Researcher: The target is a putative PDDEXK endonuclease from Burkholderiaceae: MGMKSRTKGKVGEREIASIICDLTGWNVRRKVRQLDGESDLEGVPGWCVEVKRHATATRGDISAWWGQAVTQAIAEKAAPVLFYRKNRDEWRAVWALPELGAHGYAWTVEGCIELWAFVARESVVSKEAA

The starting antibody Fv, numbered sequentially along each chain, is: VH: EVQLQQSGAELVRAGSSVKMSCKASGYTFTKYNMNWVKQRPGQGLEWIGYIIPRLDFTKYNEKFKGKTTLTVDKSSSTAYMQLRSLTSEDSAVYFCARLDIDVGLGIMDYWGQGTTLTVSS VL: DIQMTQTTSSLSASLGDRVTISCRASQDISNNLNWYQQKPDGTVKLLIYYTKFLQSGVPSRFSGSGSGTDYSLTISNLEQEDIATYFCQQGDDLTRTFGGGTKLEIK

This is the structural model for those sequences.
């Protein structure tokens, strides 16, 4: 929980920011100052990002982290996305389909970051066309 | 300002059908889902289902699948609910309620005034 | 379906009182719990969403709390306009369900 946990969290946030920037071209960065209930990153239009980098991730852990992502997204009036990674595994993305109107973890989409980035880029394009 | 204006009270005979309307204004109709809710006299609220206007997709409470049909007319920003094979159990107030999906919350943030249906034997 | 239970169907209180209305879900709904107010004239409005967030225009004397299966709505400093029936509703599942309602009266 000490320096190693805090350092791993910061590394994870920077890693995700870099990946999103590469996939979208957006200027994504860690927030300079974070308050309770704020997302971990800025520069992701319409999304509230939660990042979890831990040694393990049980279904219960991911469900709880998803709840945190939803709470932050409500406060920021944005769509929630959770990125998580456990040791010796790839980053996973968890997000919701807003048209379903249900926020239970069972009704989320989980997949690779590239799939989420496609969805996130399409939502920006749709707003600009409108 | 968001408004949902529902059609007037209906008095119909058992065995017939009725179609009631919910006209939306003050927002982009296709951005939000429309829910329908039943309230029998002196009783609580029962969710009937919703329609997603953009997709023309419906999700029904299983209790109402044989009973109801939800539709929309996007050009007039109006949602419709048809009830068929009416019985006295269908006598109730029926509400439409907008579902806020901007952040995926699934909340019914604005409600119509309700349409009272009375089914006579 | 997820069953929502409001065991208290009717509640009497005095102006200025603090009132708490309870709601229980048949399974964990992960804070996906909303509160609605139905006035005596039949009009319905959203009060609180996702357990604790106030809808725009709702007075701060309304608050919500809970987690898992147990949730509550609190009205502090009860006012005459708060005479209504209060419903909880879960949004965890696609099939939405409501509690049976709690009718609040001023004595």
């Amino acid at each position: 929980m000490g320096m190693k946990s805090r350092t791993k969290g910061k590394v994870g946030e920077r890693e995700i920011a870099s990946i999103i920037c590469d996939l979208t071209g957006w200027n994504v960065r860690r927030k300079v100052r974070q308050l309770d209930g704020e997302s971990d990153l800025e520069g992701v239009p319409g999304w509230c990002v939660e990042v979890k980098r831990h040694a393990t991730a049980t279904r219960g852990d991911i469900s709880a982290w998803w709840g945190q992502a939803v709470t932050q997204a409500i406060a920021e009036k944005a769509a929630p996305v959770l990125f998580y990674r456990k040791n010796r595994d790839e980053w996973r993305a968890v997000w919701a389909l807003p048209e379903l109107g249900a926020h239970g973890y069972a009704w989320t989409v989980e997949g690779c970051i590239e799939l989420w980035a496609f969805v996130a880029r399409e939502s920006v394009v749709s707003k600009e066309a409108a | 300002e968001v408004q949902l204006q529902q059609s007037g009270a209906e008095l119909v005979r058992a065995g017939s059908s009725v179609k009631m309307s919910c006209k939306a204004s003050g927002y982009t109709f296709t951005k939000y889902n429309m829910n329908w809710v039943k309230q029998r006299p002196g009783q609580g609220l029962e969710w009937i289902g919703y329609i997603i206007p953009r997709l023309d997709f419906t999700k029904y409470n299983e209790k109402f699948k044989g009973k109801t049909t939800l539709t929309v007319d996007k050009s007039s920003s109006t949602a419709y609910m048809q009830l068929r094979s009416l019985t006295s159990e269908d006598s109730a107030v029926y509400f439409c309620a907008r579902l806020d999906i901007d952040v995926g919350l699934g909340i019914m943030d604005y409600w119509g005034q309700g349409t009272t249906l009375t089914v006579s034997s | 379906d997820i069953q929502m239970t409001q065991t208290t169907s009717s509640l009497s209180a005095s102006l200025g009182d603090r009132v708490t209305i309870s709601c229980r879900a048949s399974q964990d709904i992960s804070n996906n719990l909303n509160w609605y107010q139905q006035k005596p004239d039949g009009t319905v409005k959203l009060l609180i969403y996702y357990t604790k967030f106030l809808q725009s225009g709702v007075p701060s004397r309304f608050s919500g709390s809970g987690s898992g299966t147990d949730y509550s709505l609190t009205i502090s400093n009860l006012e005459q306009e708060d005479i209504a029936t209060y419903f909880c509703q879960q949004g965890d599942d696609l099939t939405r369900t409501f509690g049976g309602g709690t009718k609040l009266e001023i004595k």

Modeller: Every structure and binding outcome here is a computational prediction, not a measurement.

Researcher: Up, down or flat: binding after light Y49F?

Modeller: Up, in the prediction, so this mutant becomes the running best. Both rings at this framework position rest against target I74. Losing the hydroxyl may suit that hydrophobic neighbour, though the contacts show no difference.

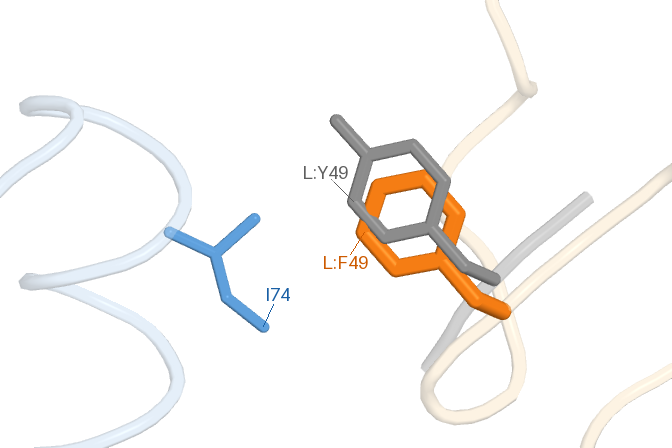
Light Y49F beside target I74, with the old side chain gray, the new one orange and target residues blue. The close-ups each come from a single predicted structure, whose polar contacts are dashed; the text follows the consensus of the predictions, so the two can differ.

Researcher: I'm thinking about heavy I101T/light D92N. Worth it?

Modeller: Not for binding; no change is expected, and neither is kept. In CDR-H3, threonine retains isoleucine's contact with target P98 but not E99. In CDR-L3, light N92 forms a backbone hydrogen bond with target G104, which aspartate only grazed. Packing on target L100 and A102 thins elsewhere, so gains and losses may cancel.

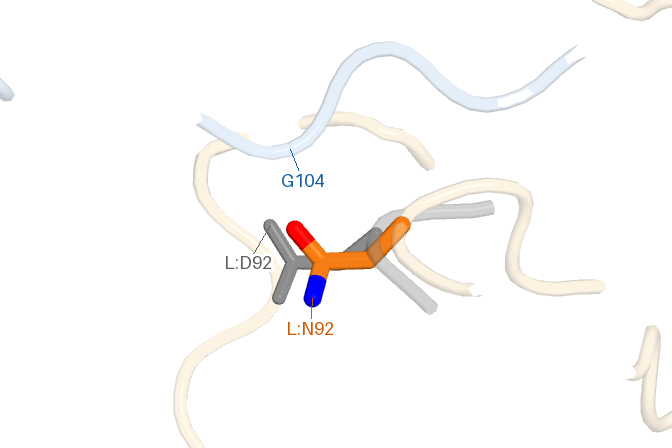
Light D92N with target G104.

Researcher: Does heavy I101T alone leave binding unchanged?

Modeller: Yes, essentially unchanged in the model, so the running best stands. The smaller side chain again keeps target P98 and releases E99, suggesting that this contact with the glutamate is dispensable.

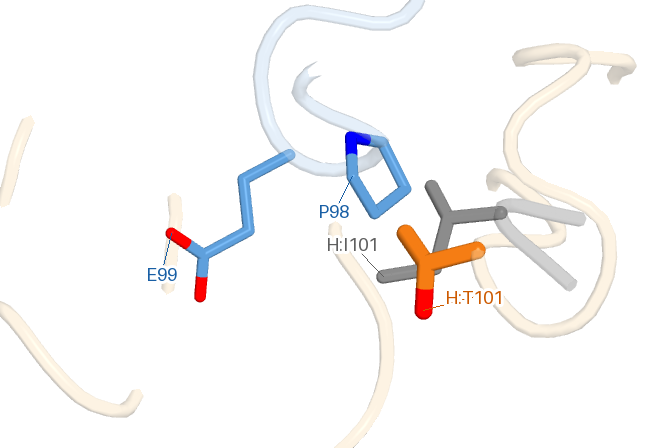
Heavy I101T with target P98 and E99.

Researcher: Does light Y50Q/D93L show enhanced affinity over the running best?

Modeller: No, predicted affinity is greatly diminished, and the pair is dropped. Light Y50, in CDR-L2, lay against target V70, I74 and H103, while light D93, in CDR-L3, hydrogen-bonded to target W107. The mutant cannot be placed reliably. Losing a broad aromatic surface and a hydrogen-bond acceptor could each matter.

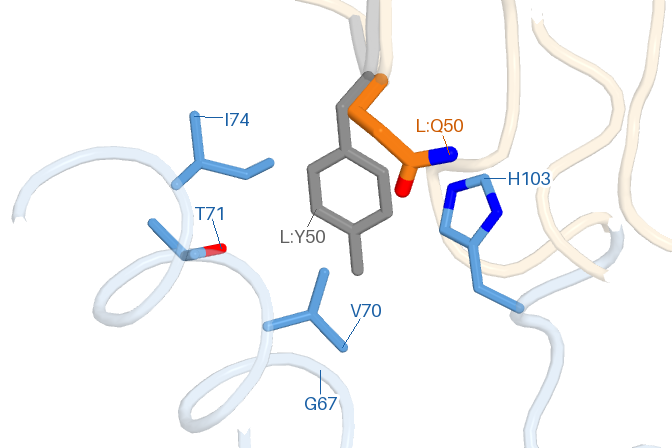
Light Y50Q laid onto the earlier design's pose, with target G67, V70, T71, I74 and H103.

Researcher: Which way does binding go after heavy I52V?

Modeller: The prediction is flat, so isoleucine stays. It packs against target E99 from CDR-H2, whereas the shorter valine hardly reaches. That contact apparently contributes little.

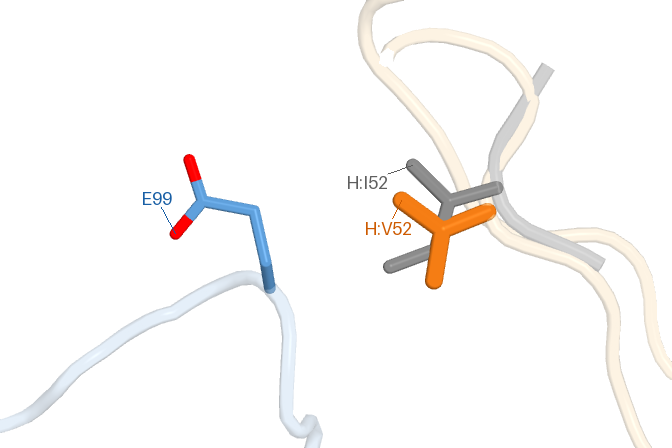
Heavy I52V with target E99.

Researcher: Is heavy Y50V/light D93E worth making?

Modeller: Probably not; binding is predicted to fall, so we leave it. Heavy Y50, in CDR-H2, packed on target L100 and hydrogen-bonded to its backbone; valine holds no lasting contact. Light E93 keeps the charge but loses the bond to target W107, perhaps through its extra length. Light-chain contacts with target H103 also go, despite new heavy-chain packing nearby.

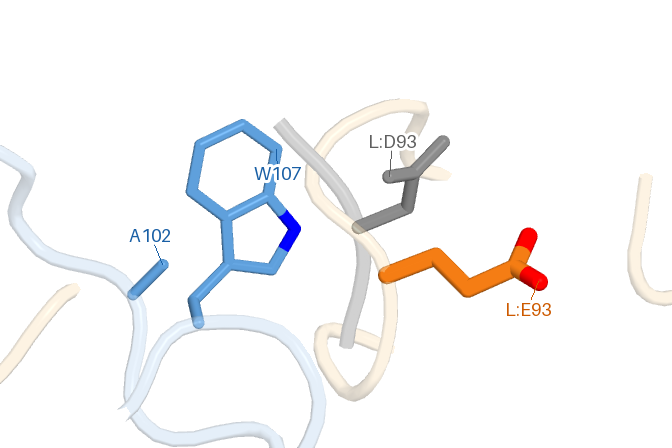
Light D93E with target A102 and W107.

Researcher: Does heavy G104W/light D93L leave binding where it is?

Modeller: No, modelled binding goes down, and neither is kept. Where glycine only skimmed the surface, the CDR-H3 tryptophan packs on target W66, V70, A79, P80 and H103 and hydrogen-bonds to the A78 backbone. However, light L93 cannot hydrogen-bond to target W107, light G91 loses its backbone bond to target H103, and heavy Y50 stops packing on target L100. The added bulk may disturb existing contacts, or the leucine may be responsible.

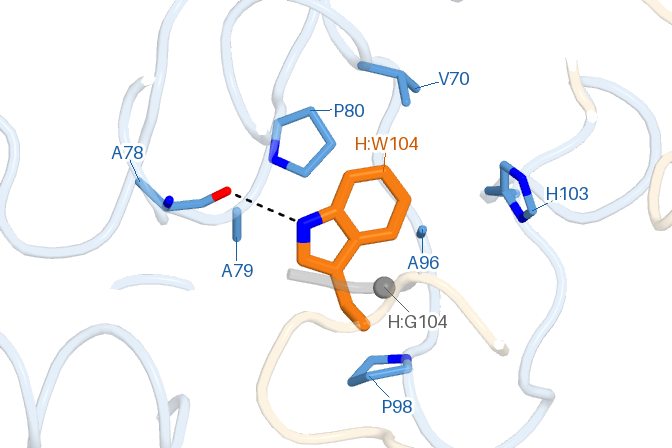
Heavy G104W with target V70, A78, A79, P80, A96, P98 and H103.

Researcher: Does light Y50T/F53H improve on the running best's affinity?

Modeller: No, computed affinity falls sharply, and the running best remains. These CDR-L2 rings together covered target V70, T71, I74 and H103. With smaller, more polar residues, no dependable binding mode emerges. I infer that this largely hydrophobic helix face needs broad nonpolar cover.

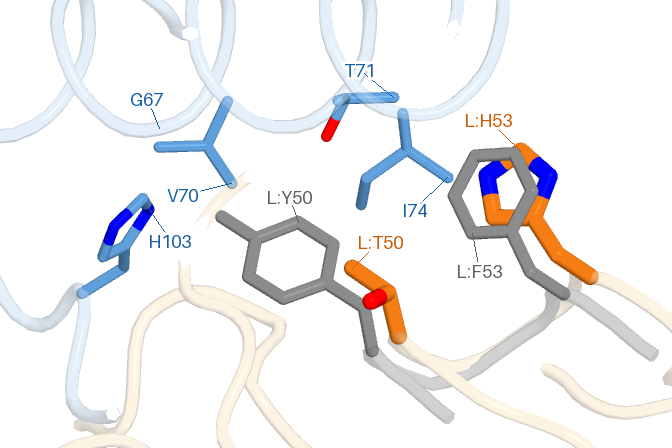
Light Y50T/F53H with target G67, V70, T71, I74 and H103.

Researcher: Up, down or flat with heavy Y50N/G106F?

Modeller: Down, by prediction, so it is set aside. Heavy N50 gives up tyrosine's packing and hydrogen bond at target L100. In CDR-H3, heavy F106 packs on target P98, G101, A102 and H103, where glycine only brushed G101. Light F53 gains target A75, but light N32 loses target H103. Either replacement could be costly; extra contact does not guarantee a gain.

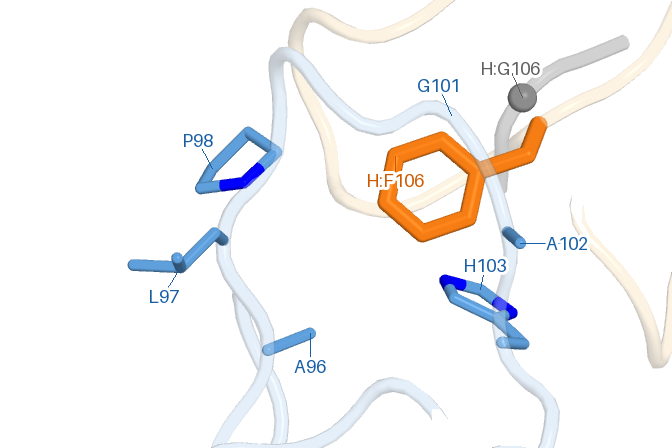
Heavy G106F with target A96, L97, P98, G101, A102 and H103.

Researcher: Would heavy R54Y/light D93N be worthwhile?

Modeller: Probably not; weaker binding is expected, and we keep neither. In CDR-H2, heavy R54's salt bridge with target E99 becomes a neutral hydrogen bond. Light N93 still hydrogen-bonds to target W107 and adds packing there. The lost charge pairing is a plausible cause, but both positions lose a charge together.

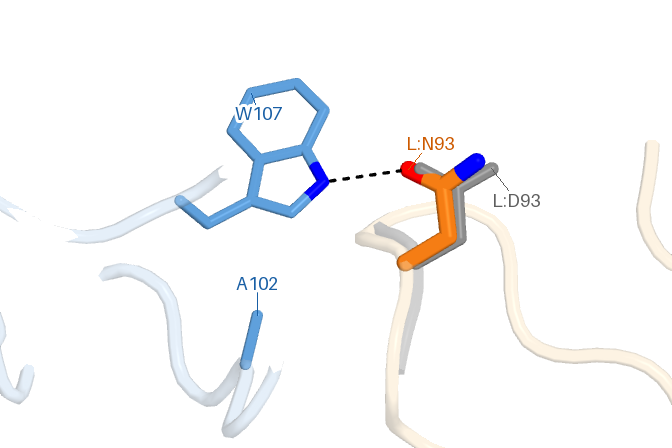
Light D93N with target A102 and W107.

Researcher: Is binding unchanged by heavy I52Y/L105K?

Modeller: Yes, it is predicted to be about level, so the running best holds. Heavy Y52 still packs on target E99. In CDR-H3, lysine gives up leucine's packing on target I74 and H103 and its backbone bond to H103. The heavy R54 salt bridge also disappears. The contacts don't explain why these losses cost so little.

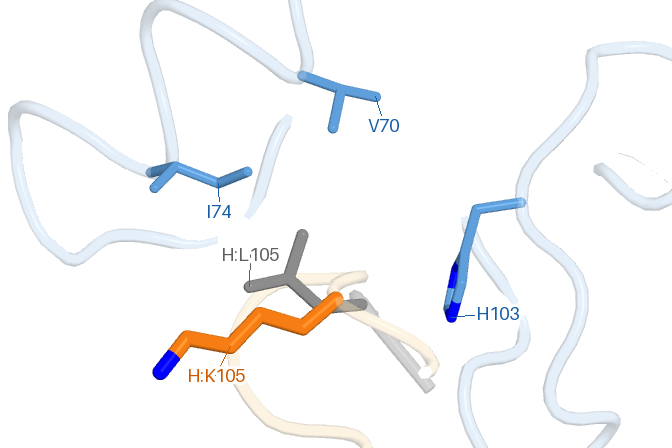
Heavy L105K with target V70, I74 and H103.

Researcher: Does heavy V103I/light G91N show enhanced affinity?

Modeller: Yes, predicted affinity is enhanced, making this the running best. In CDR-H3, valine reached only target A78; isoleucine also packs on K77 and A79. In CDR-L3, light N91 sits loosely near target G101 to G104, without glycine's backbone bond to H103. The larger hydrophobic side chain may fit better, but neither replacement is isolated.

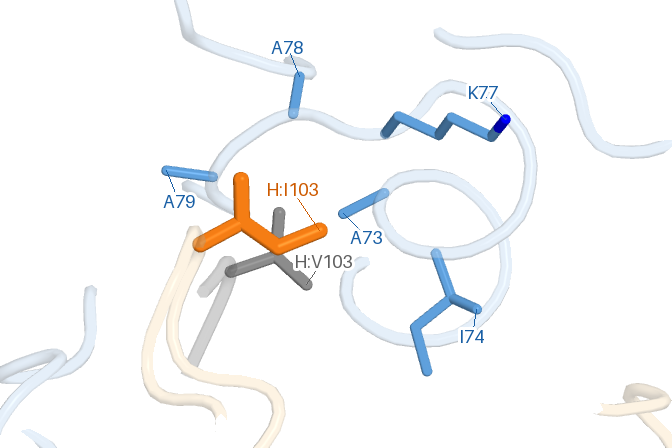
Heavy V103I with target A73, I74, K77, A78 and A79.

Researcher: Up, down or flat for light L94I?

Modeller: Flat in the model, so leucine stays. Both isomers pack on target L100 and W107 from CDR-L3, suggesting that branching matters little here.

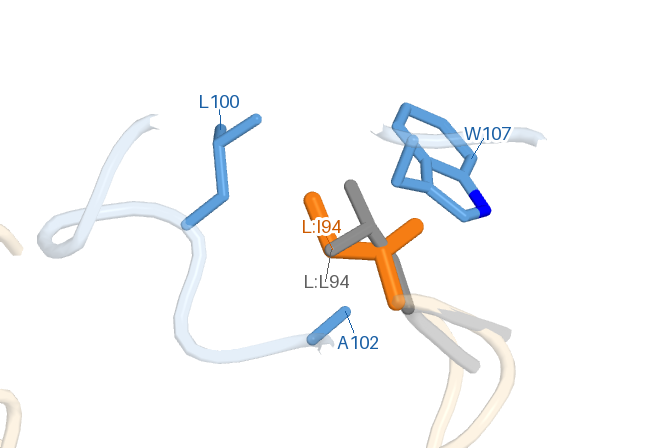
Light L94I with target L100, A102 and W107.

Researcher: How about heavy L105Y/light L94N: worth it?

Modeller: Probably, yes. A gain in binding is predicted, and the pair joins the running best. Heavy L105 packed only on target I74; tyrosine spans V70, I74 and H103, while heavy G106 gains a backbone bond to target H103. Light N94 keeps target W107 but releases L100. Heavy Y50 also leaves target L100, and heavy I103 leaves target A78. Wider aromatic cover may outweigh those losses, though the two replacements share the credit.

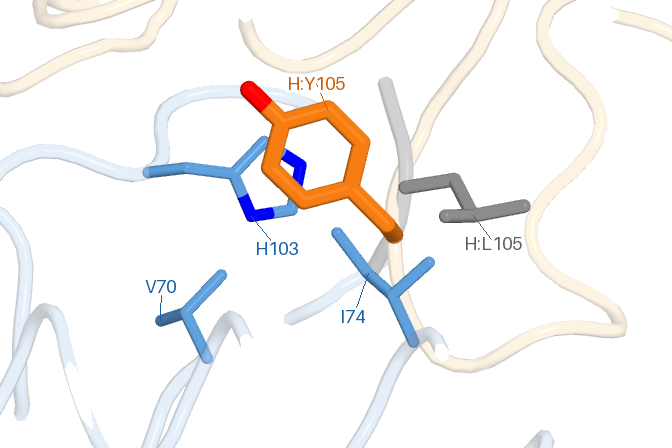
Heavy L105Y with target V70, I74 and H103.

Researcher: Does light Y50E/D92L leave binding unchanged?

Modeller: No, predicted binding drops steeply, and the pair is discarded. Light Y50 packed on target V70, T71 and I74 and hydrogen-bonded to the G67 backbone; light D92 bonded to target G104 through its backbone. The mutant has no trustworthy placement. Glutamate probably suits that hydrophobic face poorly, though the leucine may contribute.

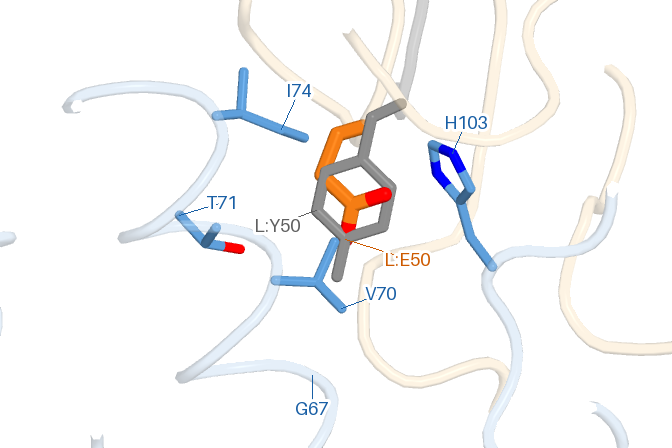
Light Y50E with target G67, V70, T71, I74 and H103.

Researcher: Does heavy I52L/light R96S beat the running best in affinity?

Modeller: No, computed affinity is comparable, so it is not adopted. Heavy L52 packs on target E99 as isoleucine did. In CDR-L3, serine loses arginine's bond to the target L100 backbone and its packing on G101. New packing by heavy Y50 on target L100 and heavy L99 on target E99 may compensate.

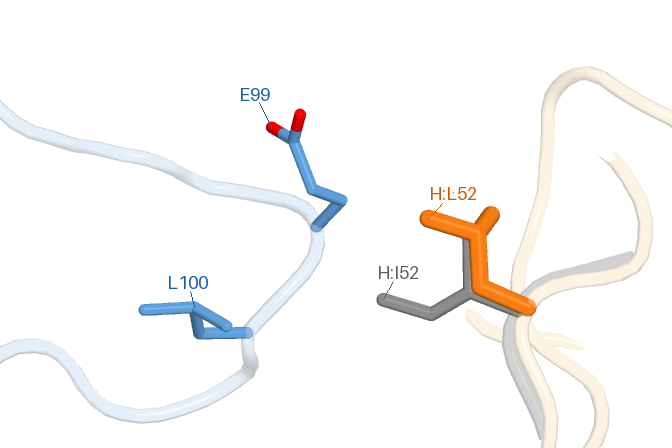
Heavy I52L with target E99 and L100.

Researcher: Which design is best overall?

Modeller: The one carrying heavy V103I/L105Y and light Y49F/G91N/L94N. It has a confidently modelled interface and is predicted to bind far better than the start: VH: EVQLQQSGAELVRAGSSVKMSCKASGYTFTKYNMNWVKQRPGQGLEWIGYIIPRLDFTKYNEKFKGKTTLTVDKSSSTAYMQLRSLTSEDSAVYFCARLDIDIGYGIMDYWGQGTTLTVSS VL: DIQMTQTTSSLSASLGDRVTISCRASQDISNNLNWYQQKPDGTVKLLIFYTKFLQSGVPSRFSGSGSGTDYSLTISNLEQEDIATYFCQQNDDNTRTFGGGTKLEIK

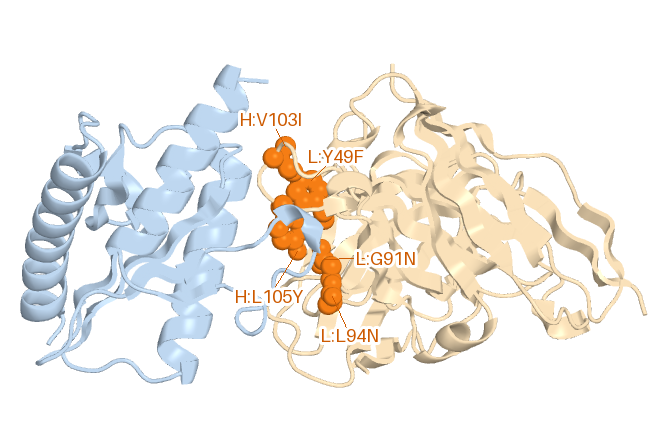
The final complex, with the target pale blue, the binder pale orange and side chains that differ from the start as orange spheres.

Researcher: What does this target want from a binder?

Modeller: The predictions favor aromatic cover over target V70, T71 and I74, supplied by light F49, Y50 and F53 and heavy Y105, with isoleucine at heavy 103. Along the target's E99 to W107 stretch, they favor backbone hydrogen bonds to H103 and G104 from CDR-H3 and CDR-L3. They also lean toward heavy R54 opposite target E99 and light D93 beside target W107. Heavy 52 tolerates varied hydrophobic residues, heavy 101 accepts threonine, and light 94 need not be hydrophobic.

Above all, they argue against smaller polar or charged residues at light 50. Shrinking heavy Y50, replacing light D93 and putting bulky rings at heavy G104 or G106 also look unfavorable. All these warnings come from paired replacements, so blame on any single position remains an inference.